The target is the large ribosomal subunit protein uL29 from Pseudomonadota: MKAKELRTKSPETLQEQLEGLLREQFNLRMQRGVGQLTRPSLMRAVRREIARIKTVMTELQAGAKS

The starting binder is an antibody Fv: VH: QVQLVQSGAEVKKPGSSVKVSCKASGGSLINKDVSWVRQAPGQGLEWMGWIIPRYDLTNYAQKFQGRVIITADESSNTAYMELNSLKSEDTAVYYCAKDEYDSGSGLYLYYDPSDVIWGQGTMVTVSS VL: DIVLTQTPLSLPVSLGDQASISCRSSQSLLLGNGNNNLHWYLQKPGQSPKLLIYKASNRVSGVPDRFSGSGSGTDFTLKISRVEAEDLGVYFCSQDQGDPGITFGAGTKLELK

In silico complex, binder last:
Amino acid sequence: MKAKELRTKSPETLQEQLEGLLREQFNLRMQRGVGQLTRPSLMRAVRREIARIKTVMTELQAGAKS
Amino acid sequence: QVQLVQSGAEVKKPGSSVKVSCKASGGSLINKDVSWVRQAPGQGLEWMGWIIPRYDLTNYAQKFQGRVIITADESSNTAYMELNSLKSEDTAVYYCAKDEYDSGSGLYLYYDPSDVIWGQGTMVTVSS
Amino acid sequence: DIVLTQTPLSLPVSLGDQASISCRSSQSLLLGNGNNNLHWYLQKPGQSPKLLIYKASNRVSGVPDRFSGSGSGTDFTLKISRVEAEDLGVYFCSQDQGDPGITFGAGTKLELK
Repeated sequence: MKAKELRTKSPETLQEQLEGLLREQFNLRMQRGVGQLTRPSLMRAVRREIARIKTVMTELQAGAKS
Repeated sequence: QVQLVQSGAEVKKPGSSVKVSCKASGGSLINKDVSWVRQAPGQGLEWMGWIIPRYDLTNYAQKFQGRVIITADESSNTAYMELNSLKSEDTAVYYCAKDEYDSGSGLYLYYDPSDVIWGQGTMVTVSS
Repeated sequence: DIVLTQTPLSLPVSLGDQASISCRSSQSLLLGNGNNNLHWYLQKPGQSPKLLIYKASNRVSGVPDRFSGSGSGTDFTLKISRVEAEDLGVYFCSQDQGDPGITFGAGTKLELK
């Protein structure tokens, strides 16, 4: 999801999305730990989206560094 | 057993757009990625991108970035691939493919590729 | 992108022959846990691809044991111990290690002499 689309969402919606992605990241890390991760690109995409959501949430709170 | 049924063949003019659908039956699209792969006549396979419908999370191959839009509609259990600014070299069979595992909550520890299924393919012909 | 190079591109056989197909990767596909992120598909004429082997050597459920995968790092092999008519088609290797995603080899056509 692009950053401009994320900025249209409520803080509550962004928080729910962040929590869902953090759970998915945990699952993928567990898969890697037991040798079952066949899609490392998925793990990278999840990590990048988490970072993007955190950046947008910080921007909306004001006073954060870009 | 999950099946993926794609929309029918299309003939398009250069510069136009195409939107191919991929409807799942016998299971949900929600929890794992749906990939789109194309194959030009007599050529190999080319991955275009995927979506995880639960998170509306997309990832596109660099070649298609800016021209491809992959979406999913949970209520109709259907994924879509839209390709814009069509050229004759976009003539190909377009496939959707899906991992088939059920995490229920989006959490699981194992992935078994034996659950990967493919749609029947959709021929898109781009000709003037 | 990770490039997968398959050899040969065409492999003529007689039924009952052993067949061997090579896939070489431009970068190591060996993960830190010892698994290799390399998969094999078969595409029969007029059909969608079907996954045969995942993580270099694991057969998908229902795939006959005459199919075997081996190799590690950059060099991988698919072997068919006794080719049957149903095995004819194009074989592709694939990987999902690189960013942004999946790449495929060019394919090896297994065909009758």

Residues are numbered sequentially along each chain. HC and LC mark the antibody's heavy and light chains, and residues without either label belong to the target. Every structure and binding effect here is a computed prediction, not a measurement.

The site spans two helices and the loop between them, G35 to R39. Initially, HC W50, Y55 and L57 lie against the helices, while CDR-L1 hydrogen-bonds to the loop's backbone. HC D33, HC D99 and LC D96 form salt bridges with R39, and LC D99 pairs with R44 and R48. Each mutant is made from the incumbent, the best design so far, and compared with it.

The first mutant combines HC G106A and Y108R with LC G98P and D99N, and it ranks worse. It has no reliable pose, so its contacts are unknown. In the incumbent, the two HC residues only graze N27 and Q31, whereas LC G98 hydrogen-bonds to R44 through its backbone. Proline restricts that backbone, and asparagine cannot keep the salt bridges of LC D99. Either could contribute, but neither is isolated.

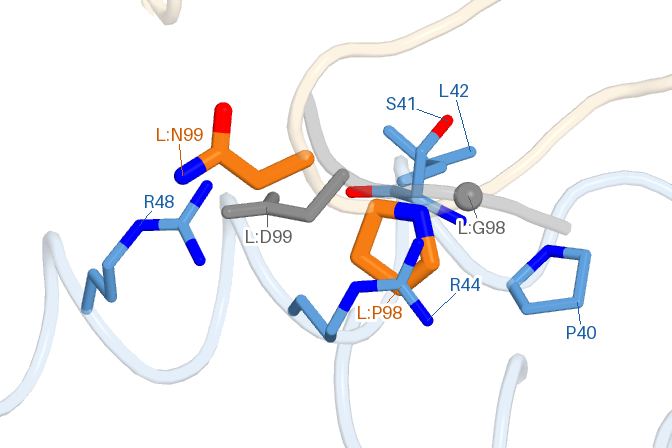
LC G98P and D99N laid onto the earlier pose near R44 and R48, with old side chains gray, new ones orange and target residues blue. Dashes in these pictures mark polar contacts in a single prediction; the description keeps to bonds found in a majority of the models.

HC L107S leaves predicted binding about the same. This CDR-H3 leucine only brushes E24 and N27, and serine makes no lasting contact, so there seems to be little to lose. The starting design stays.

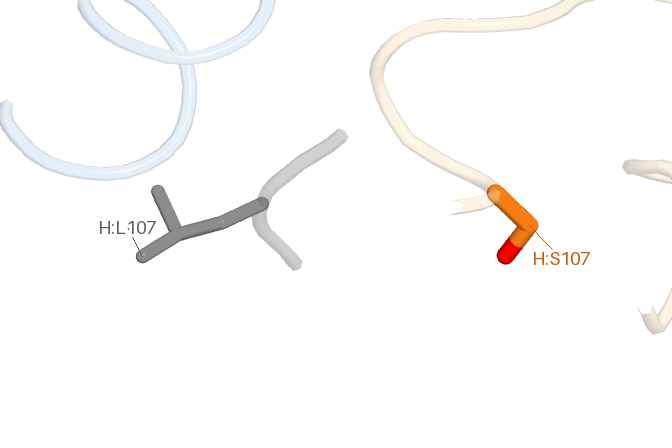
HC L107S, with the old binder laid onto the new pose and no target residue close enough to draw.

With HC Y55M, L57I and Y110F plus LC N37H, the rank is essentially unchanged. The pose shifts. HC M55 still touches G20 and L21, but loses tyrosine's contact with E24 and its hydrogen bond to G20. HC I57 additionally reaches L21, and HC F110 meets Q31. LC H37 rests against T38 without the old backbone hydrogen bond. New packing may offset lost hydrogen bonds.

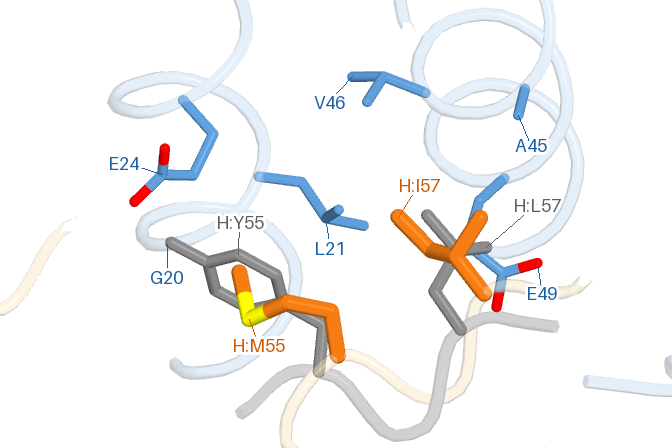
HC L57I and Y55M with G20, L21, E24, A45, V46 and E49.

Pairing HC Y55N with HC Y110R brings no clear predicted gain or loss. In a shifted pose, asparagine keeps the hydrogen bond to the G20 backbone and the contact with L21, while the arginine just grazes Q36. The aromatic ring at HC 55 appears dispensable in this combination.

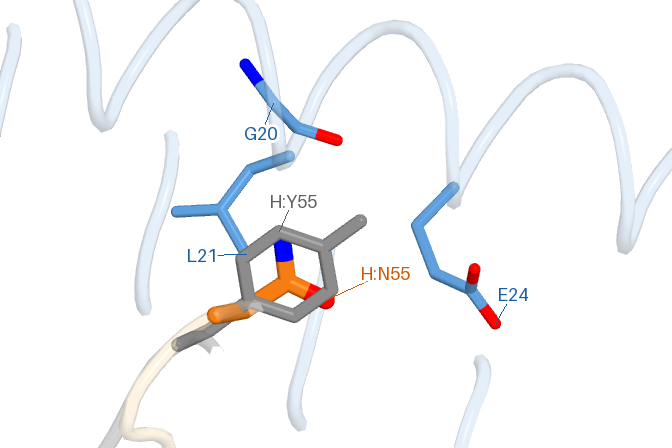
HC Y55N beside G20, L21 and E24.

LC D96Y, in CDR-L3, ranks about level with the incumbent. Aspartate makes a salt bridge with R39 and a hydrogen bond to S41, whereas tyrosine offers only a hydrogen bond to R39. The pose moves, and HC Y55 gains contacts with E24, L42 and A45 as other helix contacts fall away. A neutral polar partner for R39 seems tolerable here.

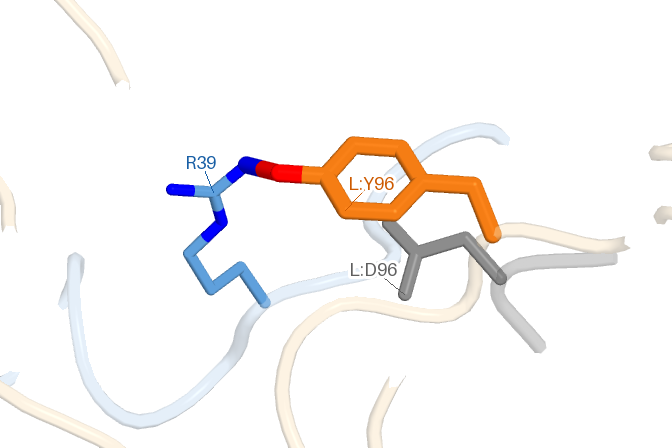
LC D96Y beside R39, with the old binder laid onto the new pose.

The mutant carrying HC Y108K and LC D99L is expected to be a weaker binder. It cannot be placed with confidence. HC Y108 only skims Q31 in the incumbent, so removing the acid that pairs with R44 and R48 is the more obvious suspect, although the added lysine may also matter.

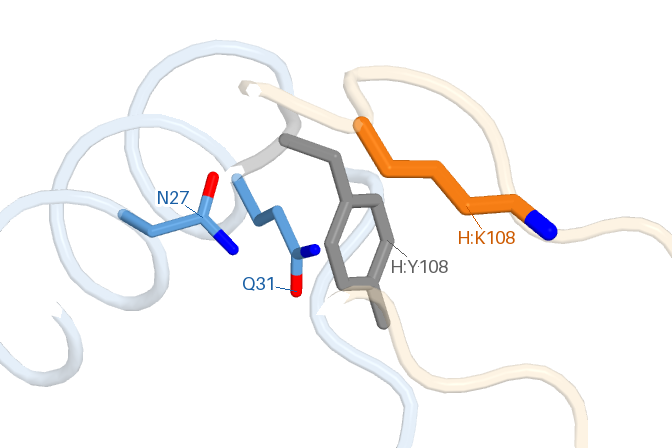
HC Y108K near N27 and Q31.

Predicted binding holds roughly steady with LC N35D, in CDR-L1. Asparagine hydrogen-bonds to the G35 backbone, but aspartate, with no side-chain donor, makes only glancing contact. Elsewhere, LC L31 meets P40 and the backbone of LC D96 bonds to S41, perhaps compensating.

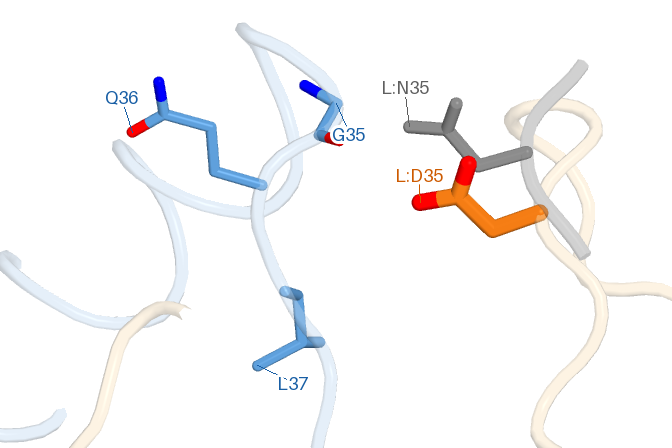
LC N35D next to G35, Q36 and L37.

Together, HC Y55M and LC D96F are predicted to diminish binding. No dependable pose emerges. The methionine was tolerated in an earlier combination, which casts suspicion on the phenylalanine: unlike aspartate or tyrosine, its side chain cannot hydrogen-bond to R39. That remains an inference, since the changes come together.

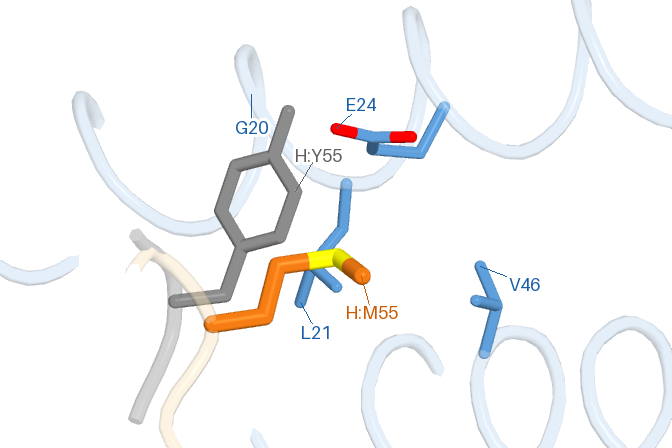
HC Y55M with G20, L21, E24 and V46.

HC L109G with LC D99R gives a predicted loss, and the pose is again uncertain. Glycine removes the side chain that lies against M30, and arginine puts a positive charge where an acid faced R44 and R48. Every mutant so far that replaces LC D99 ranks worse, though each carries other changes too.

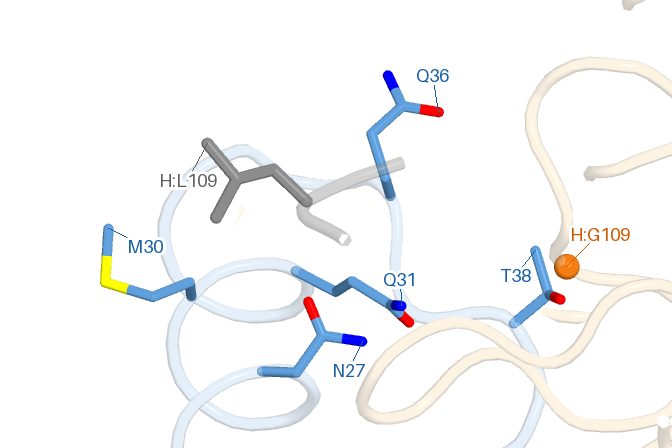
HC L109G laid onto the earlier pose, with N27, M30, Q31, Q36 and T38.

Predicted binding is weaker for HC L109R combined with LC G101R. The former replaces a hydrophobic contact with M30, and the latter adds bulk where glycine grazes S41. Extra positive charge may suit this arginine-rich site poorly, but without a trustworthy pose the contacts cannot settle it.

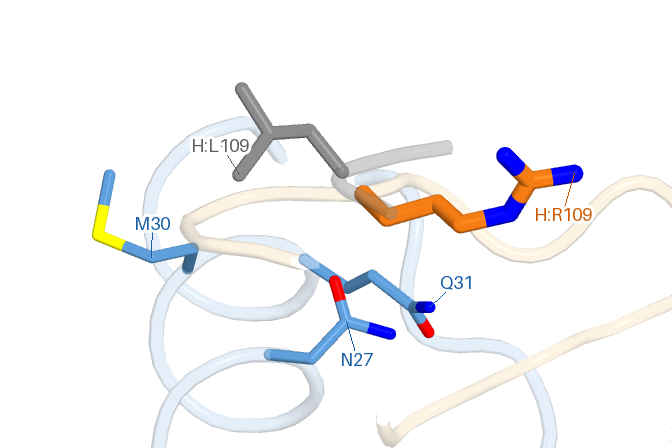
HC L109R laid onto the earlier pose, near N27, M30 and Q31.

LC D96E ranks far better and becomes the incumbent. Glutamate keeps the salt bridge with R39, though it gives up the hydrogen bond to S41. HC Y55 now hydrogen-bonds to E24, HC L109 lies against E24, and LC N37 packs against T38. One extra methylene may let the acid reach R39 while the rest of the interface settles more comfortably. Here a single change accounts for the effect.

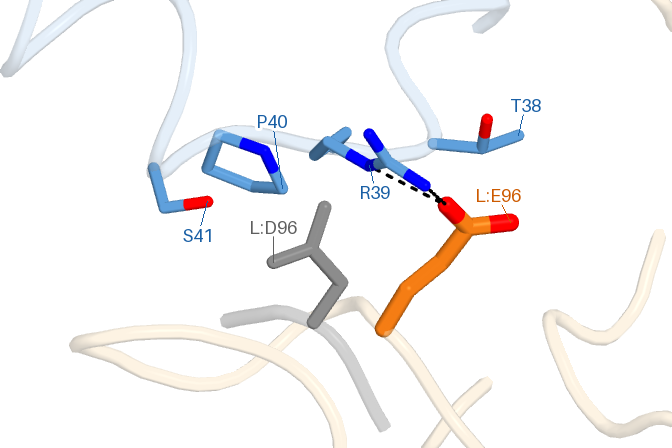
LC D96E with T38, R39, P40 and S41.

Adding HC D56S and P113Y is predicted to boost binding, and both are carried forward. HC D56, in CDR-H2, touches M1 but sits close to the like-charged E5. Serine makes no lasting contact and plausibly relieves that repulsion. Neither proline nor tyrosine at HC 113 holds on to the target, and HC W50 loses its contact with A45. The shares of the two changes cannot be separated.

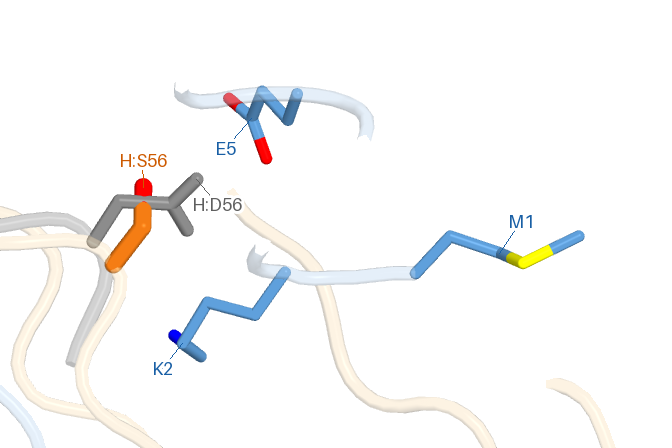
HC D56S near M1, K2 and E5.

The next mutant carries HC D33L, S103I, Y113I and D115L, and is expected to be a stronger binder. It becomes the incumbent. HC I103 lies against E24, which serine did not steadily reach. HC L33 gives up a salt bridge and only grazes R39, as does HC I113, while HC 115 stays out of contact. HC R54 and Y55 now reach Q17. With other acids available to R39, trading one for more packing may be worthwhile, but no change can take the credit alone.

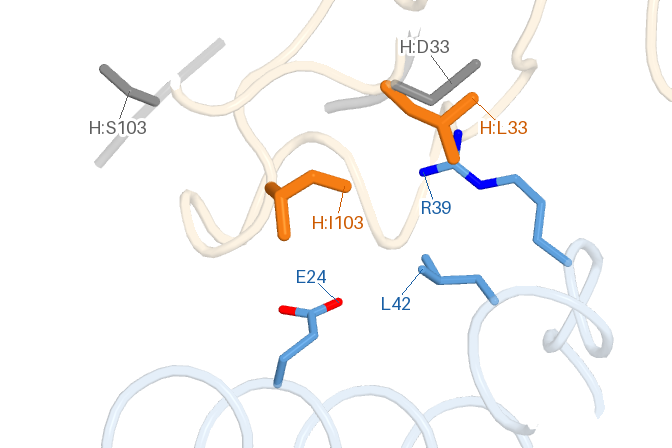
HC S103I and D33L with E24, R39 and L42, the old binder laid onto the new pose.

HC S114K produces a large predicted loss. In the incumbent, this CDR-H3 serine hydrogen-bonds to R39, while lysine finds no steady partner. The pose shifts, and despite new contacts along the target's loop, HC W50, Y55 and L57 lose contacts with A45, Q17 and V46, respectively. A long, positive side chain is probably a poor neighbor for R39.

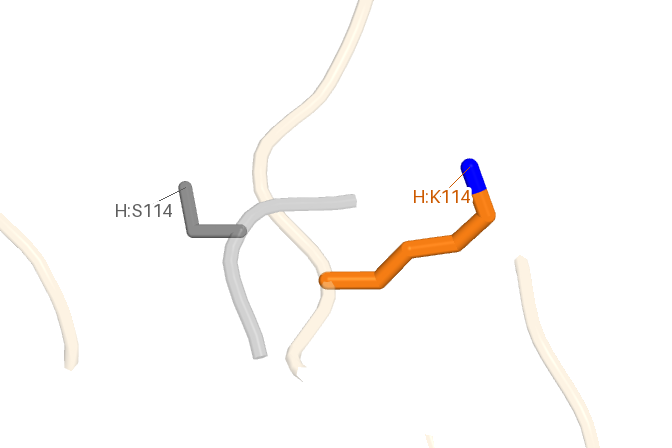
HC S114K, with the old binder laid onto the new pose and no target residue within drawing range.

Combining HC Y55W and L109Q with LC L31H and Q97I makes predicted binding much weaker. Tryptophan adds contact with E24, and histidine hydrogen-bonds to the L37 backbone. However, glutamine only skims Q31, where leucine packed, and LC I97 just brushes P40. HC R54 loses its backbone hydrogen bond to Q17, and HC Y108 loses its hydrogen bond and packing with E24. New contacts at the changed positions apparently fail to repay these losses.

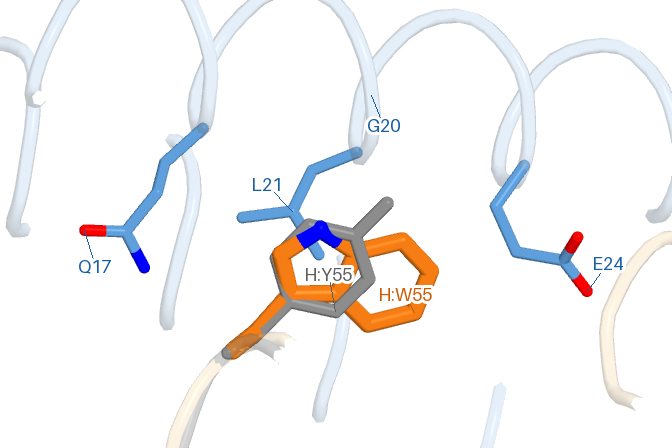
HC Y55W against Q17, G20, L21 and E24.

HC I103K ranks worse. Isoleucine lies against E24, but lysine makes no steady contact, despite its complementary charge. Although HC Y55 and L109 gain contacts with E24, the hydrogen bonds from HC Y108 to E24 and from HC D112 to T38 disappear. Nonpolar packing seems more useful here than a charge that finds no partner.

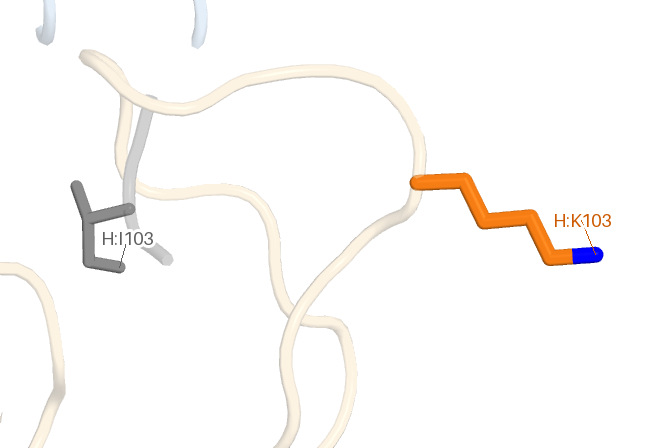
HC I103K, with the old binder laid onto the new pose and no target residue near enough to show.

The best design overall carries LC D96E with HC D33L, D56S, S103I, P113I and D115L. It ranks far better than the start, and its interface is predicted with confidence.

Its sequence is: VH: QVQLVQSGAEVKKPGSSVKVSCKASGGSLINKLVSWVRQAPGQGLEWMGWIIPRYSLTNYAQKFQGRVIITADESSNTAYMELNSLKSEDTAVYYCAKDEYDIGSGLYLYYDISLVIWGQGTMVTVSS VL: DIVLTQTPLSLPVSLGDQASISCRSSQSLLLGNGNNNLHWYLQKPGQSPKLLIYKASNRVSGVPDRFSGSGSGTDFTLKISRVEAEDLGVYFCSQEQGDPGITFGAGTKLELK

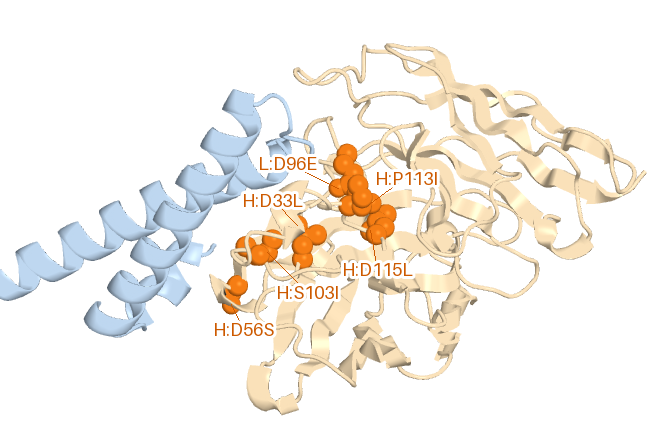
The final complex, with the target pale blue, the binder pale orange and side chains that differ from the start as orange spheres.

The predictions favor acidic and small polar partners around the target's arginines. At R39, these are HC D99, which makes a salt bridge, HC S114, which makes a hydrogen bond, and glutamate at LC 96, which packs against it in the final model. R44 pairs with LC D99, an acid that appears worth keeping. Along the target's loop, LC G32 and N33 hydrogen-bond to G35 through their backbones, while polar LC N37 and HC D112 hold T38.

On the helices, the favored side chains are mostly hydrophobic or aromatic: HC W50 and L57 over L42, A45 and V46, HC Y55 over Q17, G20 and L21, HC I103 and Y108 at E24, and HC L109 at Q31. The predictions disfavor lysine at HC 103 or 114. Less certainly, because the evidence comes from combined changes, they argue against replacing LC D99 or HC L109, putting phenylalanine at LC 96, or leaving an acid beside E5.